The target is a HEPN AbiU2-like domain-containing protein from Pseudomonas, possibly just one domain of it. The site is a helical surface with an adjoining loop, and the binder is a nanobody.

Target sequence: MGELDLNGSRGYFKDLAGPAFDDFWCAYQADRPLDRRNFSLVYRRLIAACMLLNHFSDKIAAEFWPGVKKGEDRLKKLEPLIEAVSPAALLKLNACRHFSNDLKHVANKLHSFGSRPRNPGYDDPGEHDVFCFFMKYQDKADPVDLCIAAGDAFNFWRGYYSHEFRL

Starting nanobody: QVQLVESGGGLVQAGGSLRLSCAASGFTVGSAVMAWYRQAPGKEREWVAAISPSGGRTKYADSVKGRFTISRDNAKNTVYLQMNSLKPEDTAVYYCYVKYPRQYWGQGTQVTVSA

Modelled complex:
Amino acid sequence: MGELDLNGSRGYFKDLAGPAFDDFWCAYQADRPLDRRNFSLVYRRLIAACMLLNHFSDKIAAEFWPGVKKGEDRLKKLEPLIEAVSPAALLKLNACRHFSNDLKHVANKLHSFGSRPRNPGYDDPGEHDVFCFFMKYQDKADPVDLCIAAGDAFNFWRGYYSHEFRL
Amino acid sequence: QVQLVESGGGLVQAGGSLRLSCAASGFTVGSAVMAWYRQAPGKEREWVAAISPSGGRTKYADSVKGRFTISRDNAKNTVYLQMNSLKPEDTAVYYCYVKYPRQYWGQGTQVTVSA
């Protein structure tokens, strides 16, 4: 059943990470009031998208290096390949991984919430502001907008499966 | 994987109507803001209409308000542009567009409105 679709990284991306990102993006882009219920909806879907993207990264790295036992060692091999294609994408992928790892802690210390004006350009008919979820690395660098980072990170892997580049 | 394919363009007399279709694949049409743009010869590509996720809001360029209607059919994963009361100045290549999260464009479909 679903297990065959999820055994490999491609099936996992197509049937879990992709749909989770779709759900997140729909909620994030929906034109809804900035209230607690809608905040919770966007946040929960962001969490799911980032966690599944993080686990997907582990799966594809394991396929590239089946002989390397430690996941972190496999990711250390994957990161230079990603960086060679796009240093910006690596930054966004690492932000999503850091966010996902932080969620395992009893207290979430590394991210904050806010809102920004919806970009009301000609291709966005919405009227309400959008939620922002900022991830702060432990250095003093500018916070990363997790919704944008999740989008960029997911788009990187979509490009890979669309043969826009090779790793 | 994300692909947009426009159809329904053609030659039509002023005052006539056309319905453009944009068949999408690689994502769910209802999950993203989708839009139509057009480009007349020698001009920059200009925005025409947009539709929000779930179809709750639409927006139109002033030049087409009241004449054009953007809609979608989630079951067919397709976005439409119904163009009524066409004018010669509507002559252009029409492009389907989505940002999900990067920009994707279709190949375009030619609309020619004769006087």

Numbering runs sequentially along each chain, not by an antibody scheme. The target's helices supply F21, D22, W25, F154, N155 and R158, among others, and its loop spans P120 to G126. All structures and binding outcomes here are computed estimates, with nothing measured. Each round modifies the reference, meaning the best design so far.

## Round 1: P101K

P101 in the binder's CDR3 sits against target F21, W25, G151 and N155. The P101K variant should bind far less tightly than the reference. No reliable pose emerges. A long, charged lysine probably suits this largely aromatic patch poorly, and losing proline may also loosen the loop.

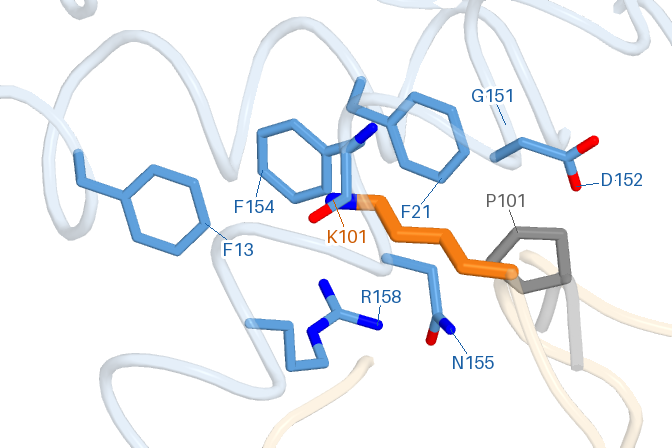
P101K overlaid on the reference pose near target F21, F154 and N155, with the old side chain gray, the new one orange and target residues blue. Here and below, any dashes link polar atoms that lie close in one sampled model; some don't hold up in repeat predictions, and the text doesn't count them.

## Round 2: G26A/Y100W

G26 in CDR1 grazes target R158. Y100 in CDR3 contacts target F21, D22, W25 and R158, hydrogen bonding to D22 and, through its backbone, R158. Judged against the reference, G26A/Y100W confers essentially no change in predicted binding, and is not kept. A26 makes no steady contact, while W100 lies against target D22, W25 and F154. The larger ring may make up for the lost hydrogen bonds.

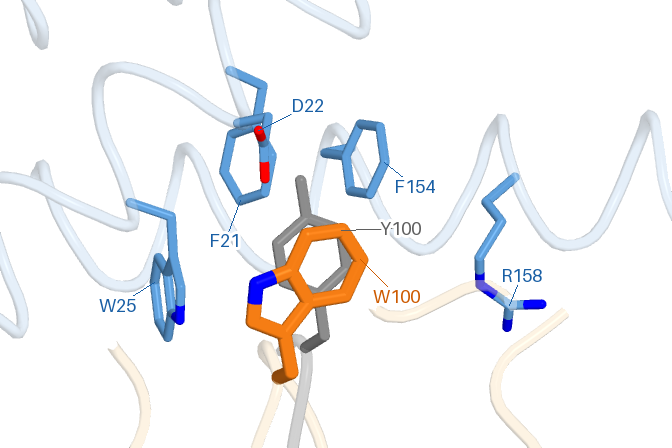
Y100W with target F21, D22, W25, F154 and R158.

## Round 3: T28A/S31G/R57L

In CDR1, T28 brushes target D22, and S31 brushes D22, W25 and C26. R57 in CDR2 touches target P125 and forms salt bridges with D31 and E127. If T28A/S31G/R57L is tested, it should come out far behind the reference. The model cannot place it confidently. Removing polar groups beside acidic residues could be costly, but the three effects cannot be separated.

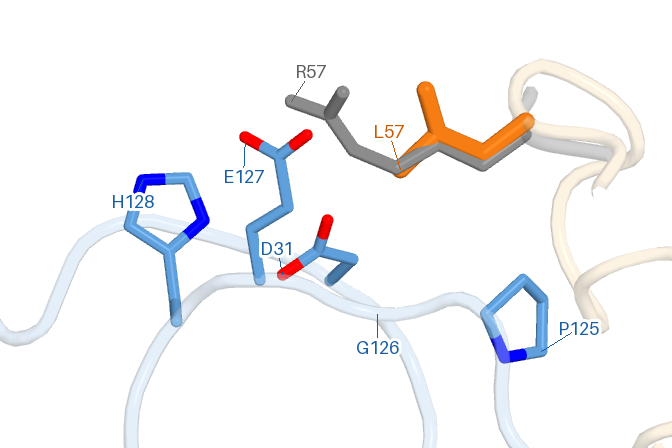
R57L overlaid on the reference pose near target D31, P125 and E127.

## Round 4: S31K

Binder S31 only skims target D22, W25 and C26. Here's the takeaway for S31K: predicted binding improves, making this the new reference. K31 rests against target D22, where a positive charge plausibly helps. The pose also shifts: binder K99 gains a backbone hydrogen bond to target W25 and P101 reaches target F154, while binder V33 loses target P125 and W47 loses target Y122. The benefit may partly reflect this repositioning.

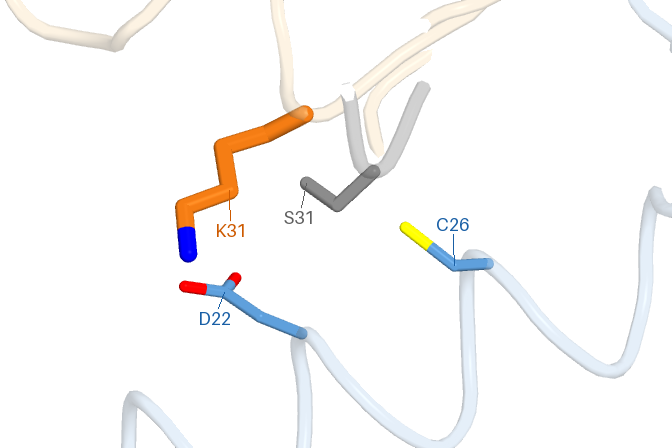
S31K with target D22 and C26.

## Round 5: P53Y

P53 in CDR2 now makes only glancing contact with target D124. The P53Y variant should bind much more weakly than the reference. It has no dependable pose. Such a light contact explains little, though proline may hold CDR2 in shape, or tyrosine may be too bulky.

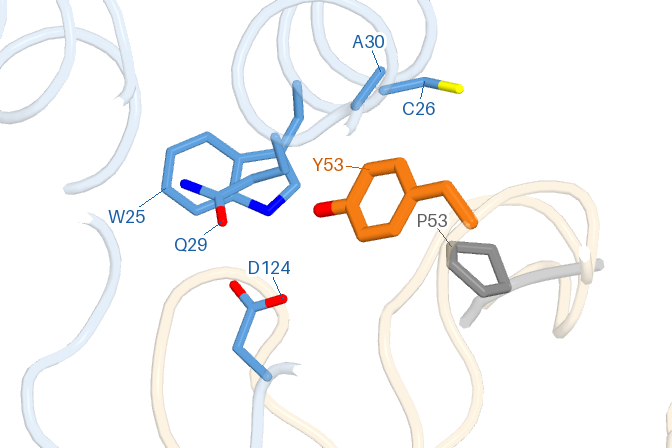
P53Y with target W25, C26, Q29 and D124.

## Round 6: A35V/Y97L/Y104D

A35 in CDR1 grazes target G121. In CDR3, Y97 leans on target Y122 and Y104 hydrogen bonds to target N155. Relative to the reference, A35V/Y97L/Y104D confers sharply diminished predicted binding. No convincing complex forms in the model. Losing two aromatic side chains from the interface is a plausible cause, though A35V may contribute.

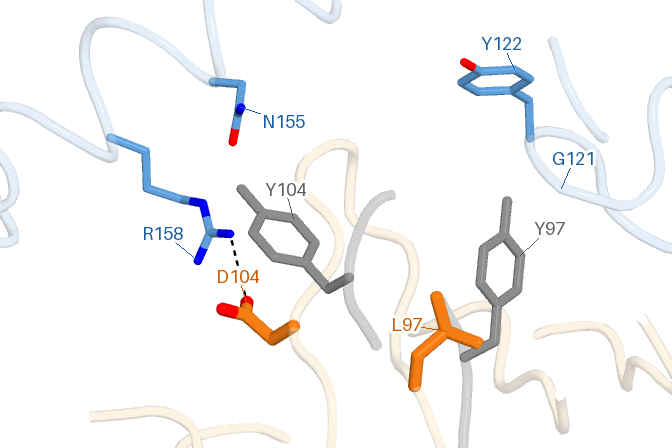
Y104D and Y97L with target G121, Y122, N155 and R158.

## Round 7: A50Y/Y100I/R102S

A50 in CDR2 lightly touches target P120 and P125. Binder Y100 contacts target D22, W25 and F154, hydrogen bonding to D22. R102 in CDR3 touches target N155 and pairs with D152. If tested, A50Y/Y100I/R102S should land well behind the reference. Its placement is uncertain. Crowding at the target loop, loss of the ring at 100 and loss of the salt bridge are all candidates.

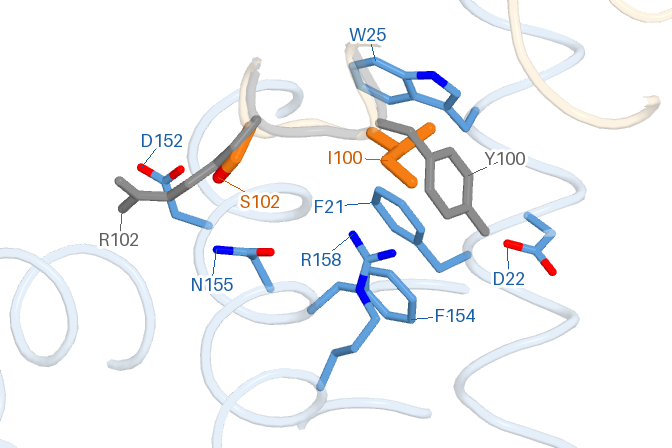
Y100I and R102S overlaid on the reference pose near target D22, W25, D152 and N155.

## Round 8: V33S/Y100I

V33 in CDR1 nestles against target Q29, Y122, D123 and D124, while binder Y100 meets target D22, W25 and F154. The takeaway for V33S/Y100I is that predicted binding deteriorates badly, again without a reliable pose. Both variants carrying I100 fare poorly, whereas the W100 variant held level. That suggests position 100 needs an aromatic ring, although Y100I never appears alone and serine also gives up valine's nonpolar bulk.

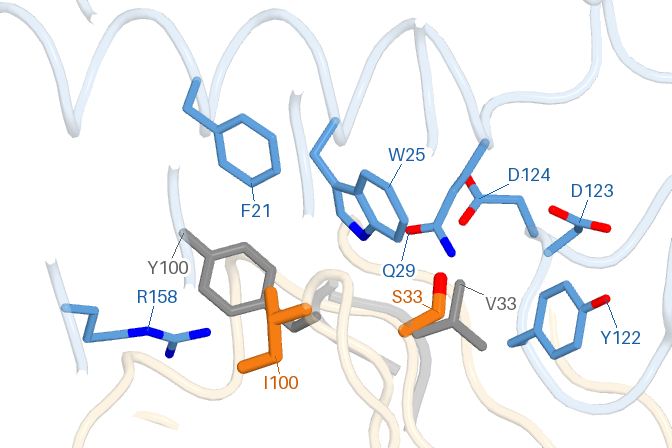
V33S and Y100I overlaid on the reference pose near target W25, Q29 and Y122.

## Round 9: Q103D/Y104W

In CDR3, Q103 has no consistent target contact and Y104 hydrogen bonds to target N155. The Q103D/Y104W variant should bind far more tightly than the reference, and takes its place. W104 lies against target R158, D103 makes no steady contact, and binder Y100 loses target W25. Tryptophan's broad ring is a good partner for arginine, and aspartate could add longer-range attraction, but neither replacement is isolated.

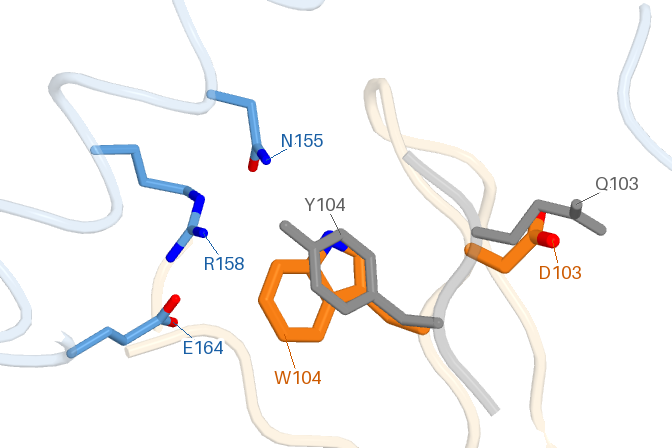
Y104W and Q103D with target N155, R158 and E164.

## Round 10: S52G/R57S

S52 in CDR2 skims target D124 and P125. Binder R57 forms a salt bridge with target D31, touches P125 and hydrogen bonds to its backbone. Against the reference, S52G/R57S confers greatly reduced predicted binding. G52 keeps the light contacts, but S57 retains only the packing on P125. Binder P53 gains target D124 and Y100 regains target W25. Lost polar contacts or a floppier CDR2 could explain the drop.

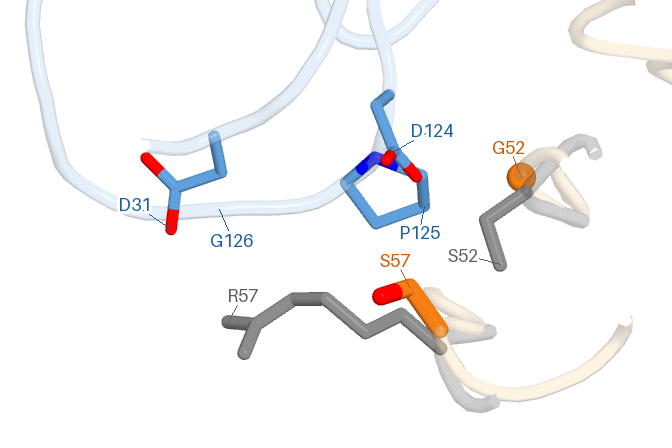
R57S and S52G with target D31, D124 and P125.

## Round 11: P53L/P101S

Binder P53 now rests on target C26, and P101 on target F21, W25, G151, F154 and N155. If P53L/P101S is tested, it should trail the reference by a wide margin. No trustworthy pose is found. Each proline has already been replaced alone with a similar result, so their compact, rigid rings may matter at both positions.

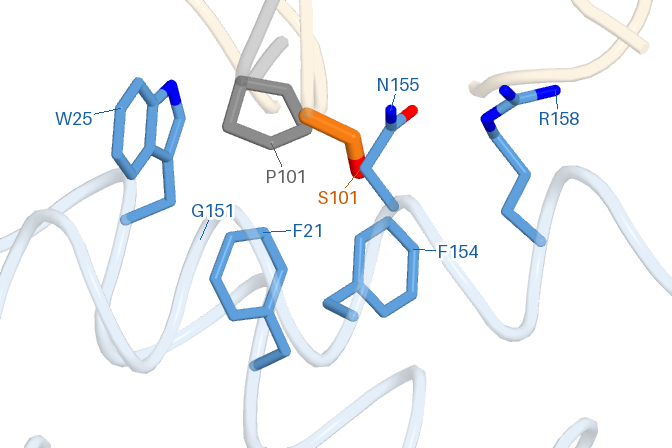
P101S overlaid on the reference pose near target F21, W25 and F154.

## Round 12: V29F/A32V/R57S

V29 and A32 in CDR1 have no steady target contacts. Binder R57 engages target D31 and P125 as before. Here's the takeaway for V29F/A32V/R57S: predicted binding improves, and all three carry forward. F29 has no steady contact either, V32 grazes target W25, and S57 keeps only the P125 packing. Binder T28 gains a hydrogen bond to target D22 and Y100 reaches target F21, while V33 loses target Q29.

The larger CDR1 side chains may reshape that loop favorably. Since R57S also appears in round 10, either S52G caused that drop or the CDR1 changes outweigh a cost here.

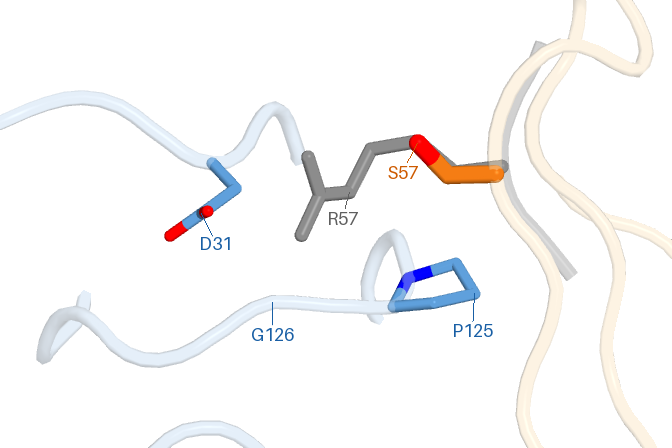
R57S with target D31, P125 and G126.

## Round 13: R102I

Binder R102 touches target N155 and sits near the like-charged target R158. The R102I variant should bind about as well as the reference, which stays. I102 preserves the N155 contact, and binder Y100 regains target W25. The charge seems dispensable in this pose.

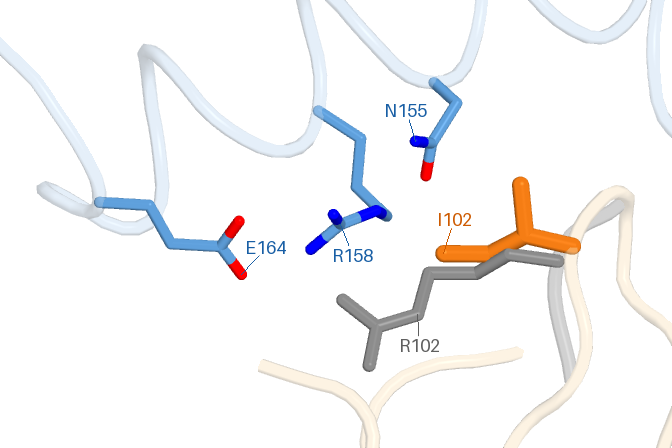
R102I with target N155, R158 and E164.

## Round 14: T58N

T58 in CDR2 brushes target P125. Judged against the reference, T58N confers no real change in predicted binding, and is not adopted. N58 makes the same faint contact, so this peripheral position probably accepts either small polar residue.

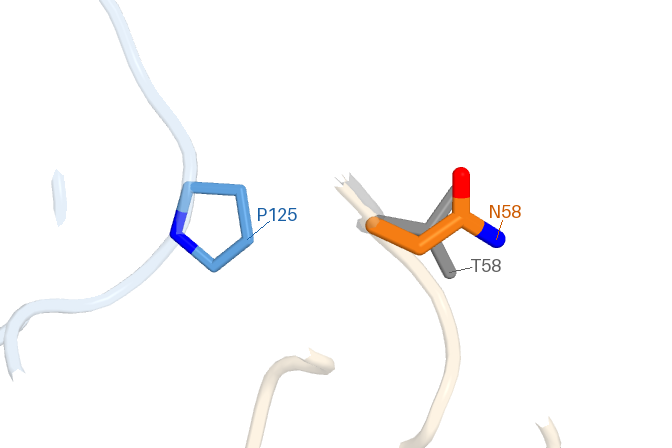
T58N with target P125.

## Round 15: K31S/R102I/W104Y

Binder K31 contacts target D22 and forms a salt bridge with D23. R102 touches target N155, and W104 lies on target R158. If tested, K31S/R102I/W104Y should finish far behind the reference. It cannot be posed with confidence. R102I alone was neutral, so suspicion falls on one or both reversions, which remove the lysine from the acidic pair and the tryptophan from R158.

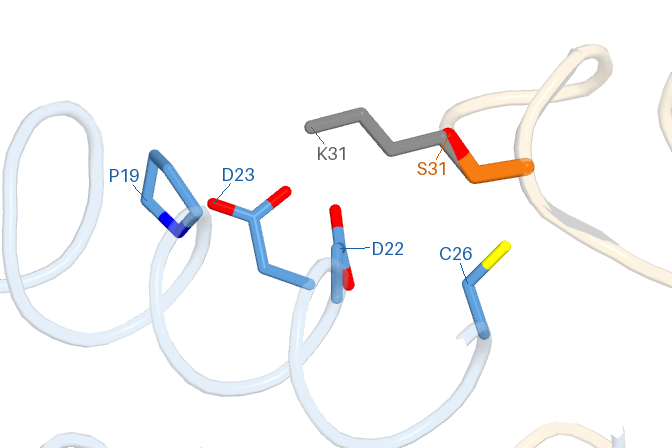
K31S overlaid on the reference pose near target D22 and D23.

## The overall best design

The best design comes from round 12 and carries V29F/S31K/A32V/R57S/Q103D/Y104W. It has a confidently modelled interface and is predicted to bind far better than the start.

Final nanobody: QVQLVESGGGLVQAGGSLRLSCAASGFTFGKVVMAWYRQAPGKEREWVAAISPSGGSTKYADSVKGRFTISRDNAKNTVYLQMNSLKPEDTAVYYCYVKYPRDWWGQGTQVTVSA

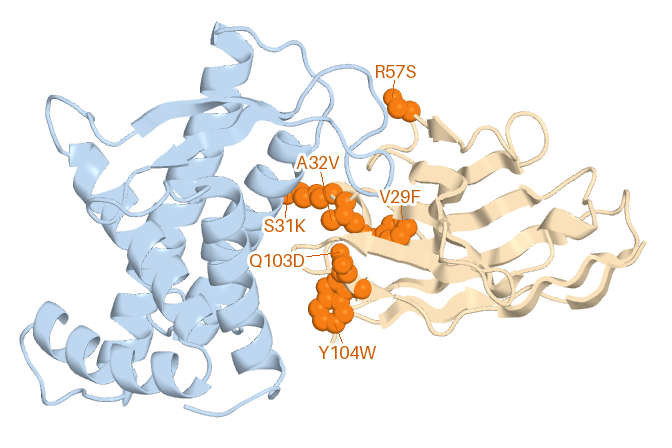
The final complex, with the target pale blue, the binder pale orange and side chains that differ from the start as orange spheres.

## What this target wants

On the helices, the predictions favor proline at binder position 101 against target F21, W25 and F154, with an aromatic neighbor at 100. They favor lysine at 31 beside target D22 and D23, the only gain traced to a single replacement. Tryptophan at 104 against target R158 also looks favorable, though it arrives together with D103.

At the target loop, the favored design keeps V33 and Y97 against target Y122, with framework Y37 and W47 against target G121. F29 and V32 may help indirectly. Positions 58 and 102 show some tolerance, and arginine at 57 is not essential with that CDR1.

The predictions argue against replacing P53 or P101. With less certainty, because these come in combinations, they also disfavor glycine at 52 and stripping the aromatic rings from 97, 100 or 104.